The target is an ArsR family transcriptional regulator from Euryarchaeota, possibly a single domain of it.

Target sequence: MKKETIDLFFSTKTLQIFLKMDEEDYVANIRHKVGCMYSYTTAKMRAFEKLGLVTSERKGRVVWYKLTDRGRVLREKLKDLVEG

Starting antibody Fv, with heavy chain (HC) and light chain (LC) each numbered sequentially: VH: QVQLQQPGAELVKPGASVKMSCKASGYTFTSYWMTWVKQRPGQGLEWIGDINPSNDETNYNEKFKSKATLTVDTSSSTAYMQLRSLTSEDSAVYYCARGSFSNSDYEEPTSYWGQGTSVTVSS VL: DIVLTQSPVSLAVSLGQRATISCRASESLSPAKSQLIYWYQQKPGQAPKLLIYRASSLASGIPARFSGSGSRTDFTLTIHPVEADDVATYYCQQNFGVPLTFGGGTKLEIK

Structure prediction before any mutation:
């Protein structure tokens, strides 16, 4: 696992954002589920995209984020670590 | 107080154009999309399109792309819709409504509607 | 385009009883898309009024006798108990696709 990826997920809120997003989702829904600020959530979703964990596509007014295969694999590993 | 003011009625001739206004007050105009909706008498609601006042980005229902043009004037906090080549099918009430946040740190359920402009196309 | 099919087209309900209005999407909606289902009330000569957002959340100032539920393809607006002020047409709307689409409407009358 790359250092950038490890550094990103040492934040509890960052981890919650990644674990609580649906397979495809948008920032307003994710921040609602996690209880954090819209701009913070946007910043984390962009960081996940830069790491290749999600992709994004604007459809009308909504920017949709979708897990990549690499993102799904990492999410399952992180779930295993968190749940024990 | 959020308000969207629309003229009450427009009487126009077939083949002409009409440009109607939606003057916004009580909020930051550029922070929300503006949505336009058509309702013919006794019928349901049809989405025409929306516009982001901060950058003029638009989304149109394909059905209305050749009929409607959406614009904004941010200096007056006013959204406009122009309908062209009017026919009797265009006789309807046209609503503007404040849409989703365009760029905001707050999630807010919004549905502020104008009272509608009744367009009558008569020969 | 996402087609929203409402049923029934109209219904008559006695005061104090339950009214149930269905809205069926033309495809199965992911959990996130299901949160972009809205319900509106419209009385004659008036603009639509938001009742329910995020499929099940009550809009500000709307009485608790209105509720929304559903996911995937099937969404429901429930009014219980029905009051005289509820005579109106009700629309569901999806707010995730382009074009945005409304259901065809359901007219509620008092029996």

Plausible as they may be, all structures and binding effects here are computed, not measured.

The first mutant combines HC Asp105 to Lys with LC Ala32 to Gly, and predicted recognition of the target is much poorer than for the starting design, our initial reference. Asp105 only grazes target Tyr38, whereas Ala32, in CDR-L1, rests against target Asp25, Tyr26 and Trp64 and hydrogen-bonds to Tyr26 through its backbone. Glycine removes a methyl group and may loosen this loop, but the mutant has no reliable pose, and the charge reversal could also matter.

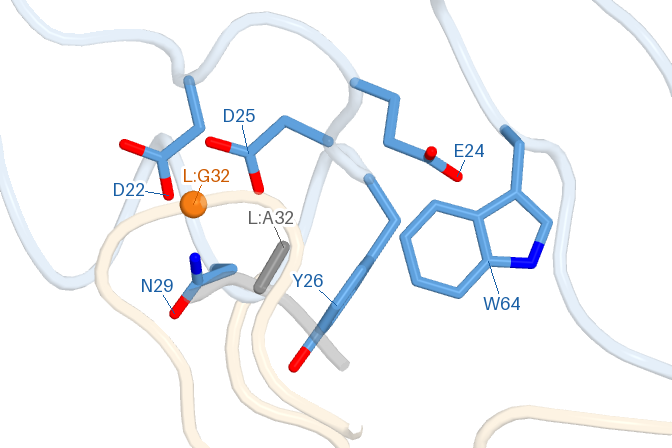
LC Ala32 to Gly, overlaid on the reference pose near target Asp25, Tyr26 and Trp64, with the old side chain gray, the new one orange and target residues blue. Dashes in these pictures mark polar contacts in a single prediction; a bond that most other predictions lack is treated as absent in the text.

LC Leu36 to Tyr with LC Phe96 to Leu is a large predicted loss for binding. Leu36 lies against the rings of target Tyr26 and Trp64, a good setting for a greasy side chain, while Phe96, in CDR-L3, brushes target Lys59 and Trp64. The mutant cannot be placed with confidence; perhaps reshaping two neighbors of Trp64 spoils the fit.

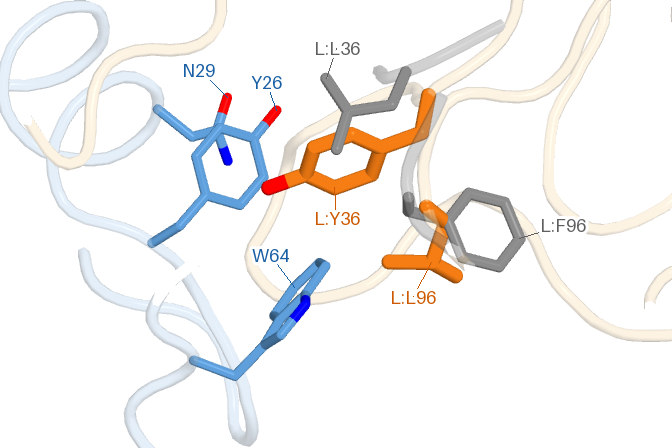
LC Leu36 to Tyr and LC Phe96 to Leu, overlaid on the reference pose by target Tyr26 and Trp64.

With HC Glu107 to Asp and LC Leu36 to Trp, the antibody is predicted to bind much more loosely. Glu107, in CDR-H3, forms a salt bridge with target Arg31. Aspartate keeps the charge but is one carbon shorter and may not reach, while tryptophan may crowd the space Leu36 fills. No dependable pose emerges to test either idea.

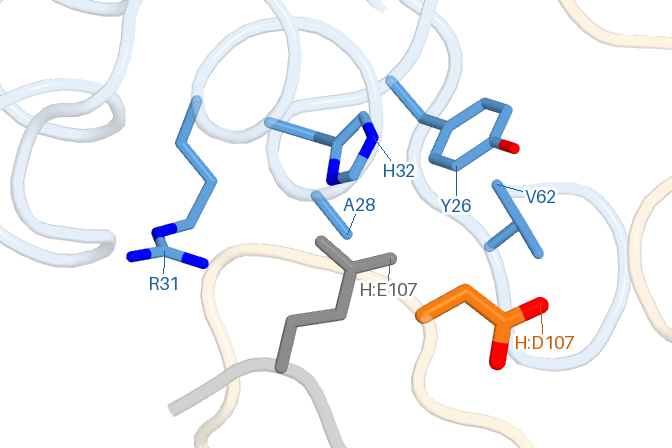
HC Glu107 to Asp, overlaid on the reference pose near target Ala28, Arg31 and His32.

If you swap HC Thr35 to Gln and LC Arg54 to His, predicted binding goes down sharply. In the reference, Thr35 just reaches target Arg61, and Arg54, in CDR-L2, hydrogen-bonds to target Asn29 and leans on His32, both helical residues. The new arrangement is uncertain, but histidine plausibly lacks the length to do both jobs.

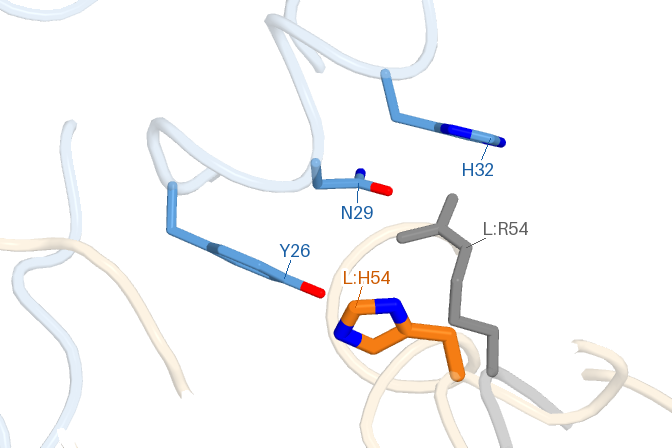
LC Arg54 to His, beside target Tyr26, Asn29 and His32.

Should the binder carry HC Thr110 to Glu and LC Lys33 to Tyr, its affinity is expected to fall steeply. Thr110 has no lasting contact with the target. Lys33 pairs its charge with target Glu24 and lies against Trp64. Tyrosine cannot form that salt bridge, a possible cause, though the mutant's pose is unresolved.

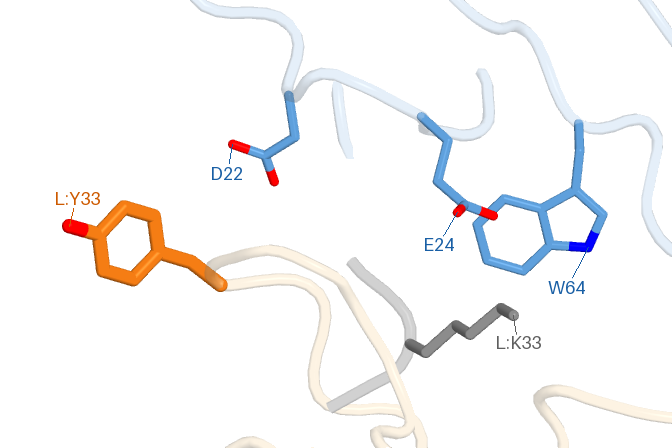
LC Lys33 to Tyr, overlaid on the reference pose near target Asp22, Glu24 and Trp64.

The bottom line on HC Asp50 to Asn with LC Leu36 to Tyr is far poorer predicted binding. Asp50, in CDR-H2, sits against target Arg61 and forms a salt bridge with it. Asparagine has nearly the same shape but no charge, and tyrosine again adds bulk at LC position 36. With no convincing pose, either could be responsible.

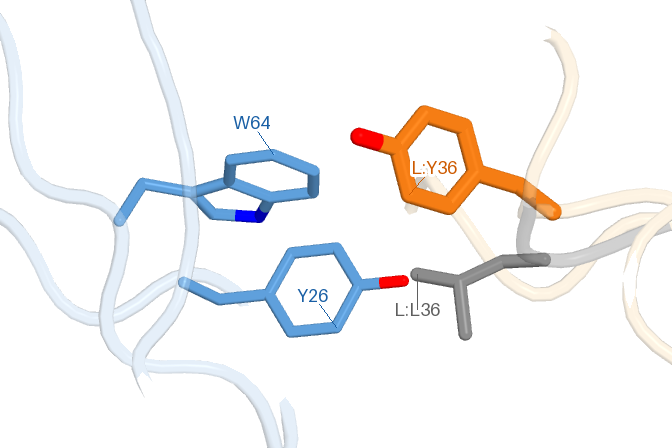
LC Leu36 to Tyr, overlaid on the reference pose next to target Tyr26 and Trp64.

In the mutant pairing LC Leu36 to Val with LC Phe96 to Leu, modelled recognition is much weaker. No clear pose forms, but valine may be too short to reach target Tyr26 and Trp64 as Leu36 does. Larger and smaller replacements have now both fared badly, suggesting a close fit, although each came with a second swap.

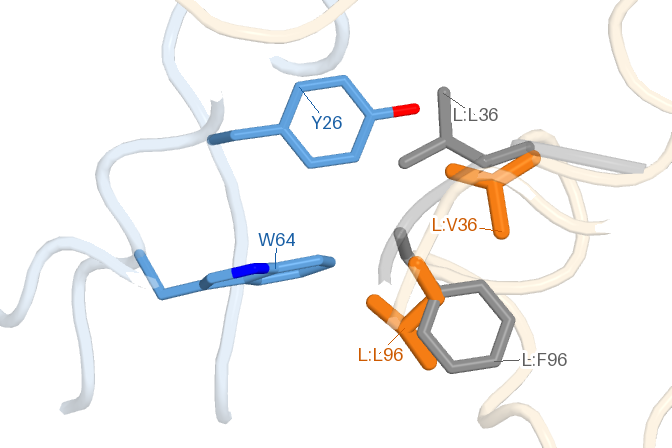
LC Leu36 to Val and LC Phe96 to Leu, overlaid on the reference pose against target Tyr26 and Trp64.

LC Phe96 to Arg with LC Leu100 to Ile is a computed loss for binding. Both CDR-L3 residues touch the target lightly, Phe96 at Lys59 and Trp64, and Leu100 at Arg61. A new positive charge might be unwelcome near those basic residues, but the model settles on no pose that would show it.

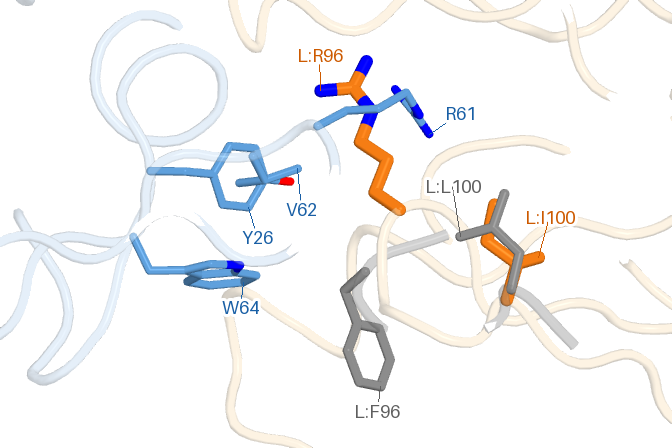
LC Phe96 to Arg and LC Leu100 to Ile, with target Tyr26, Arg61, Val62 and Trp64.

Given HC Ser104 to Gly and LC Ser30 to Tyr, the antibody binds more loosely in the prediction. Ser104 skims target Tyr38, and Ser30 skims target Glu24. The mutant's placement is unclear, and such faint contacts do not explain the decline.

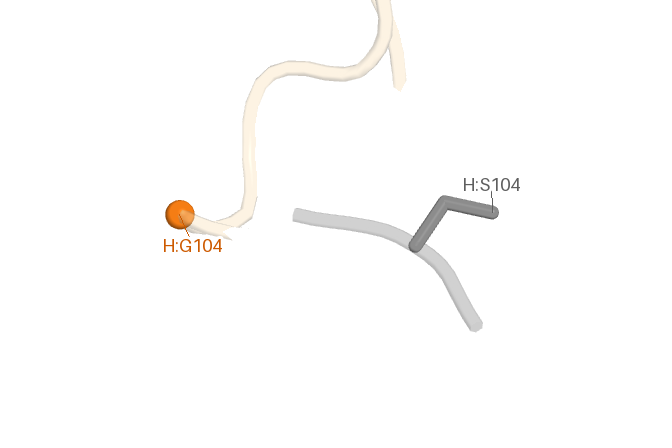
HC Ser104 to Gly, overlaid on the reference pose, with no target residue close enough to draw.

If you change LC Asn95 to His and LC Leu100 to Phe, expected binding drops. Asn95 hydrogen-bonds to target Arg61, which Leu100 also brushes. Two rings may crowd that arginine, though no trustworthy pose supports this inference.

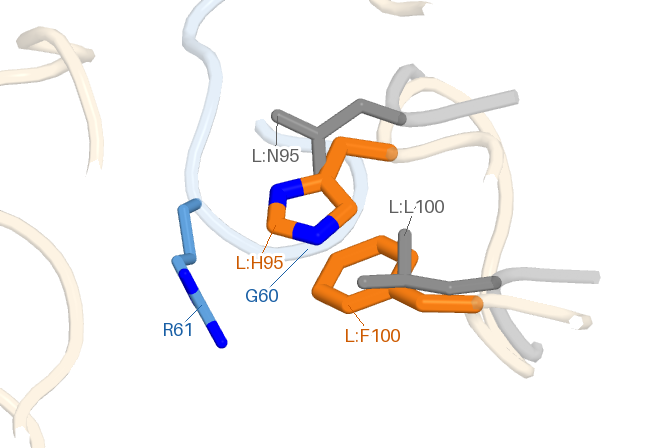
LC Asn95 to His and LC Leu100 to Phe, near target Gly60 and Arg61.

Should the antibody take on LC Pro31 to Val and LC Phe96 to Thr, its predicted affinity falls a long way. Pro31 rests on target Asp22, and its ring constrains the CDR-L1 backbone. Valine may relax that loop, while threonine removes an aromatic ring near target Trp64. The resulting contacts cannot be modelled reliably.

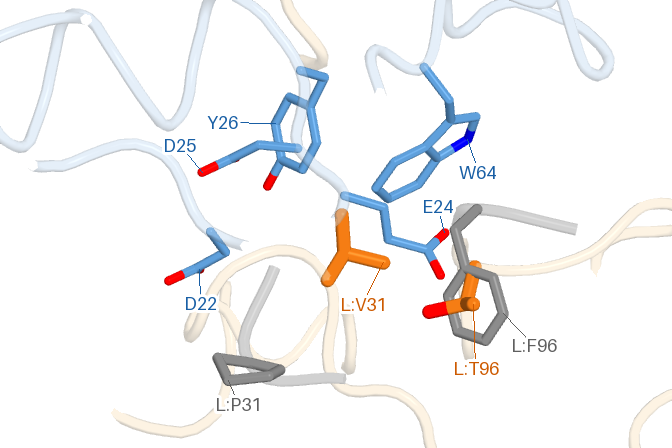
LC Pro31 to Val and LC Phe96 to Thr, overlaid on the reference pose near target Asp22, Tyr26 and Trp64.

The verdict on HC Gly99 to Pro with HC Tyr106 to Glu is greatly improved predicted binding. Neither original CDR-H3 residue holds a steady contact. Now Pro99 presses against target Arg61 and Glu106 against target Tyr38, while LC Pro31 loses its contact with target Asp22. Proline may both stiffen the loop and offer a nonpolar surface to the arginine, but the swaps share the credit. Both carry forward in the new reference.

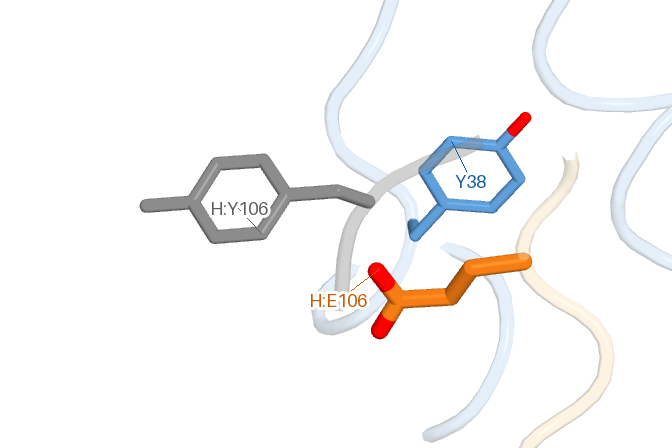
HC Tyr106 to Glu beside target Tyr38, with the old binder overlaid on the new pose.

In the mutant with HC Glu106 to Tyr and LC Arg54 to Lys, predicted recognition is poorer than for this new reference. The restored tyrosine still lies against target Tyr38. Lysine, however, loses the hydrogen bond to target Asn29 and only grazes His32, and LC Ala32 loses its backbone bond to target Tyr26. Arginine's flat, hydrogen-bonding tip seems to offer more than charge alone, although the reversion may contribute.

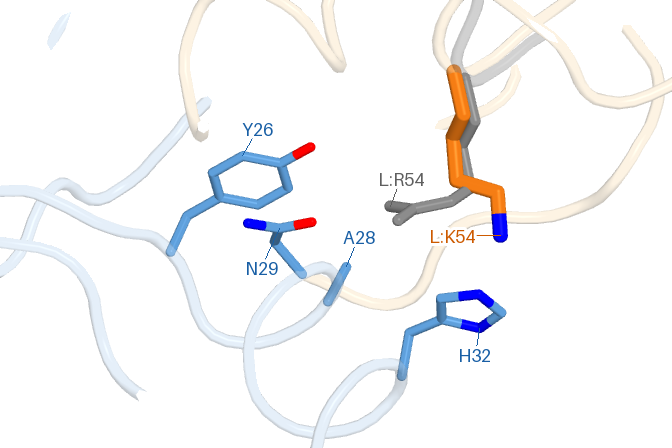
LC Arg54 to Lys, facing target Tyr26, Asn29 and His32.

HC Phe101 to Arg with LC Leu36 to Tyr is a heavy loss for modelled binding. In the reference, Phe101, in CDR-H3, covers target Ala28 and Val62, small nonpolar residues that would offer little to a charge. Leu36 still lies on target Tyr26 and Trp64. Both hydrophobic contacts may suffer, but no credible pose is found.

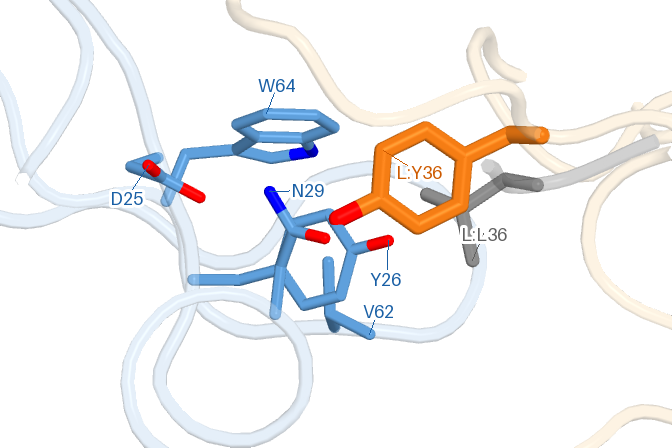
LC Leu36 to Tyr, overlaid on the reference pose among target Tyr26, Val62 and Trp64.

With HC Pro109 to Gly and LC Phe96 to Tyr, the antibody is expected to hold the target more loosely. Neither proline nor glycine at 109 makes a stable contact. Tyr96 still brushes target Trp64 but no longer Lys59, and LC Ala32 stops resting on Trp64. The added hydroxyl may disturb that patch, or glycine may slacken CDR-H3.

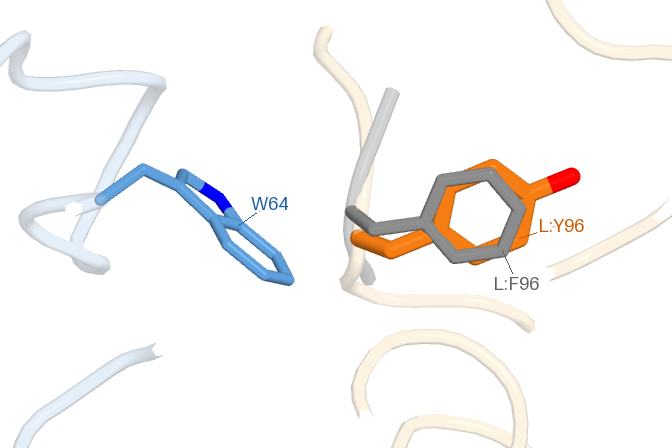
LC Phe96 to Tyr, next to target Trp64.

If you make HC Asp105 to Gly and LC Asn95 to Gly, predicted binding goes up. In the reference, Asp105 forms a salt bridge with target Arg58 and lies against Val63; Gly105 instead hydrogen-bonds to target Tyr38 through its backbone. Asn95 by now only brushes target Arg61, and Gly95 brushes Val62. LC Ala32 loses its backbone bond to target Tyr26. Removing side chains may let the loops settle closer, consistent with the poorer showing of bulkier lysine and histidine at these positions, though neither swap is isolated. Both are kept.

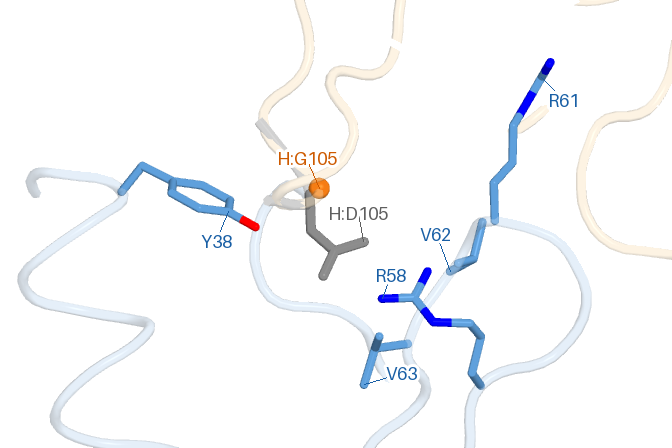
HC Asp105 to Gly, with target Tyr38, Arg58 and Val63.

This mutant is the best design overall, carrying HC Gly99 to Pro, Asp105 to Gly and Tyr106 to Glu, plus LC Asn95 to Gly. It is predicted to bind far better than the start, with moderate confidence in its interface.

Final sequence: VH: QVQLQQPGAELVKPGASVKMSCKASGYTFTSYWMTWVKQRPGQGLEWIGDINPSNDETNYNEKFKSKATLTVDTSSSTAYMQLRSLTSEDSAVYYCARPSFSNSGEEEPTSYWGQGTSVTVSS VL: DIVLTQSPVSLAVSLGQRATISCRASESLSPAKSQLIYWYQQKPGQAPKLLIYRASSLASGIPARFSGSGSRTDFTLTIHPVEADDVATYYCQQGFGVPLTFGGGTKLEIK

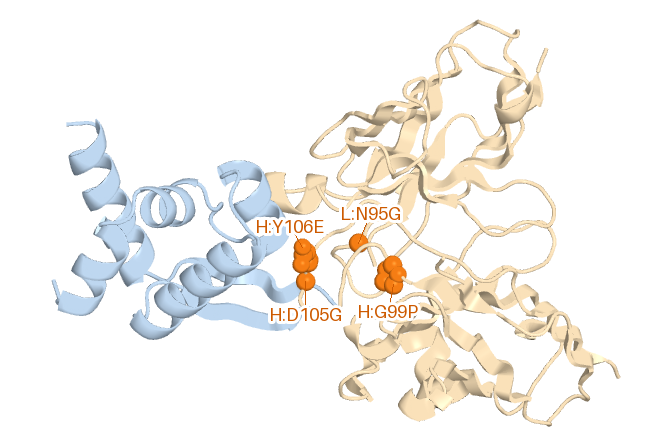
The whole final complex, with the target pale blue, the binder pale orange and side chains that differ from the start as orange spheres.

The predictions favor a binder that surrounds target Arg61, with HC Trp33 and Pro99 supplying surface, HC Asp50 a negative charge and HC Thr35 a hydrogen bond. Nearby, HC Glu57 pairs with target Arg58, and HC Asn59 rests on Gly60. Target Tyr26 and Trp64 suit compact nonpolar partners, LC Ala32 and Leu36, flanked by HC Phe101 and LC Lys33. Target Asn29 and His32 suit the long arginine at LC 54, while target Tyr38 takes backbone hydrogen bonds from HC Ser104 and Gly105 and packing from HC Glu106.

Because every swap came in a pair, the cautions are inferences. The predictions argue against resizing LC Leu36, replacing LC Arg54 or Phe96, neutralizing HC Asp50, putting a charge at HC 101, or adding bulk at HC 105 or LC 95. They favor preserving CDR-L1 and CDR-L2 while reshaping CDR-H3 at positions that start with little or no contact.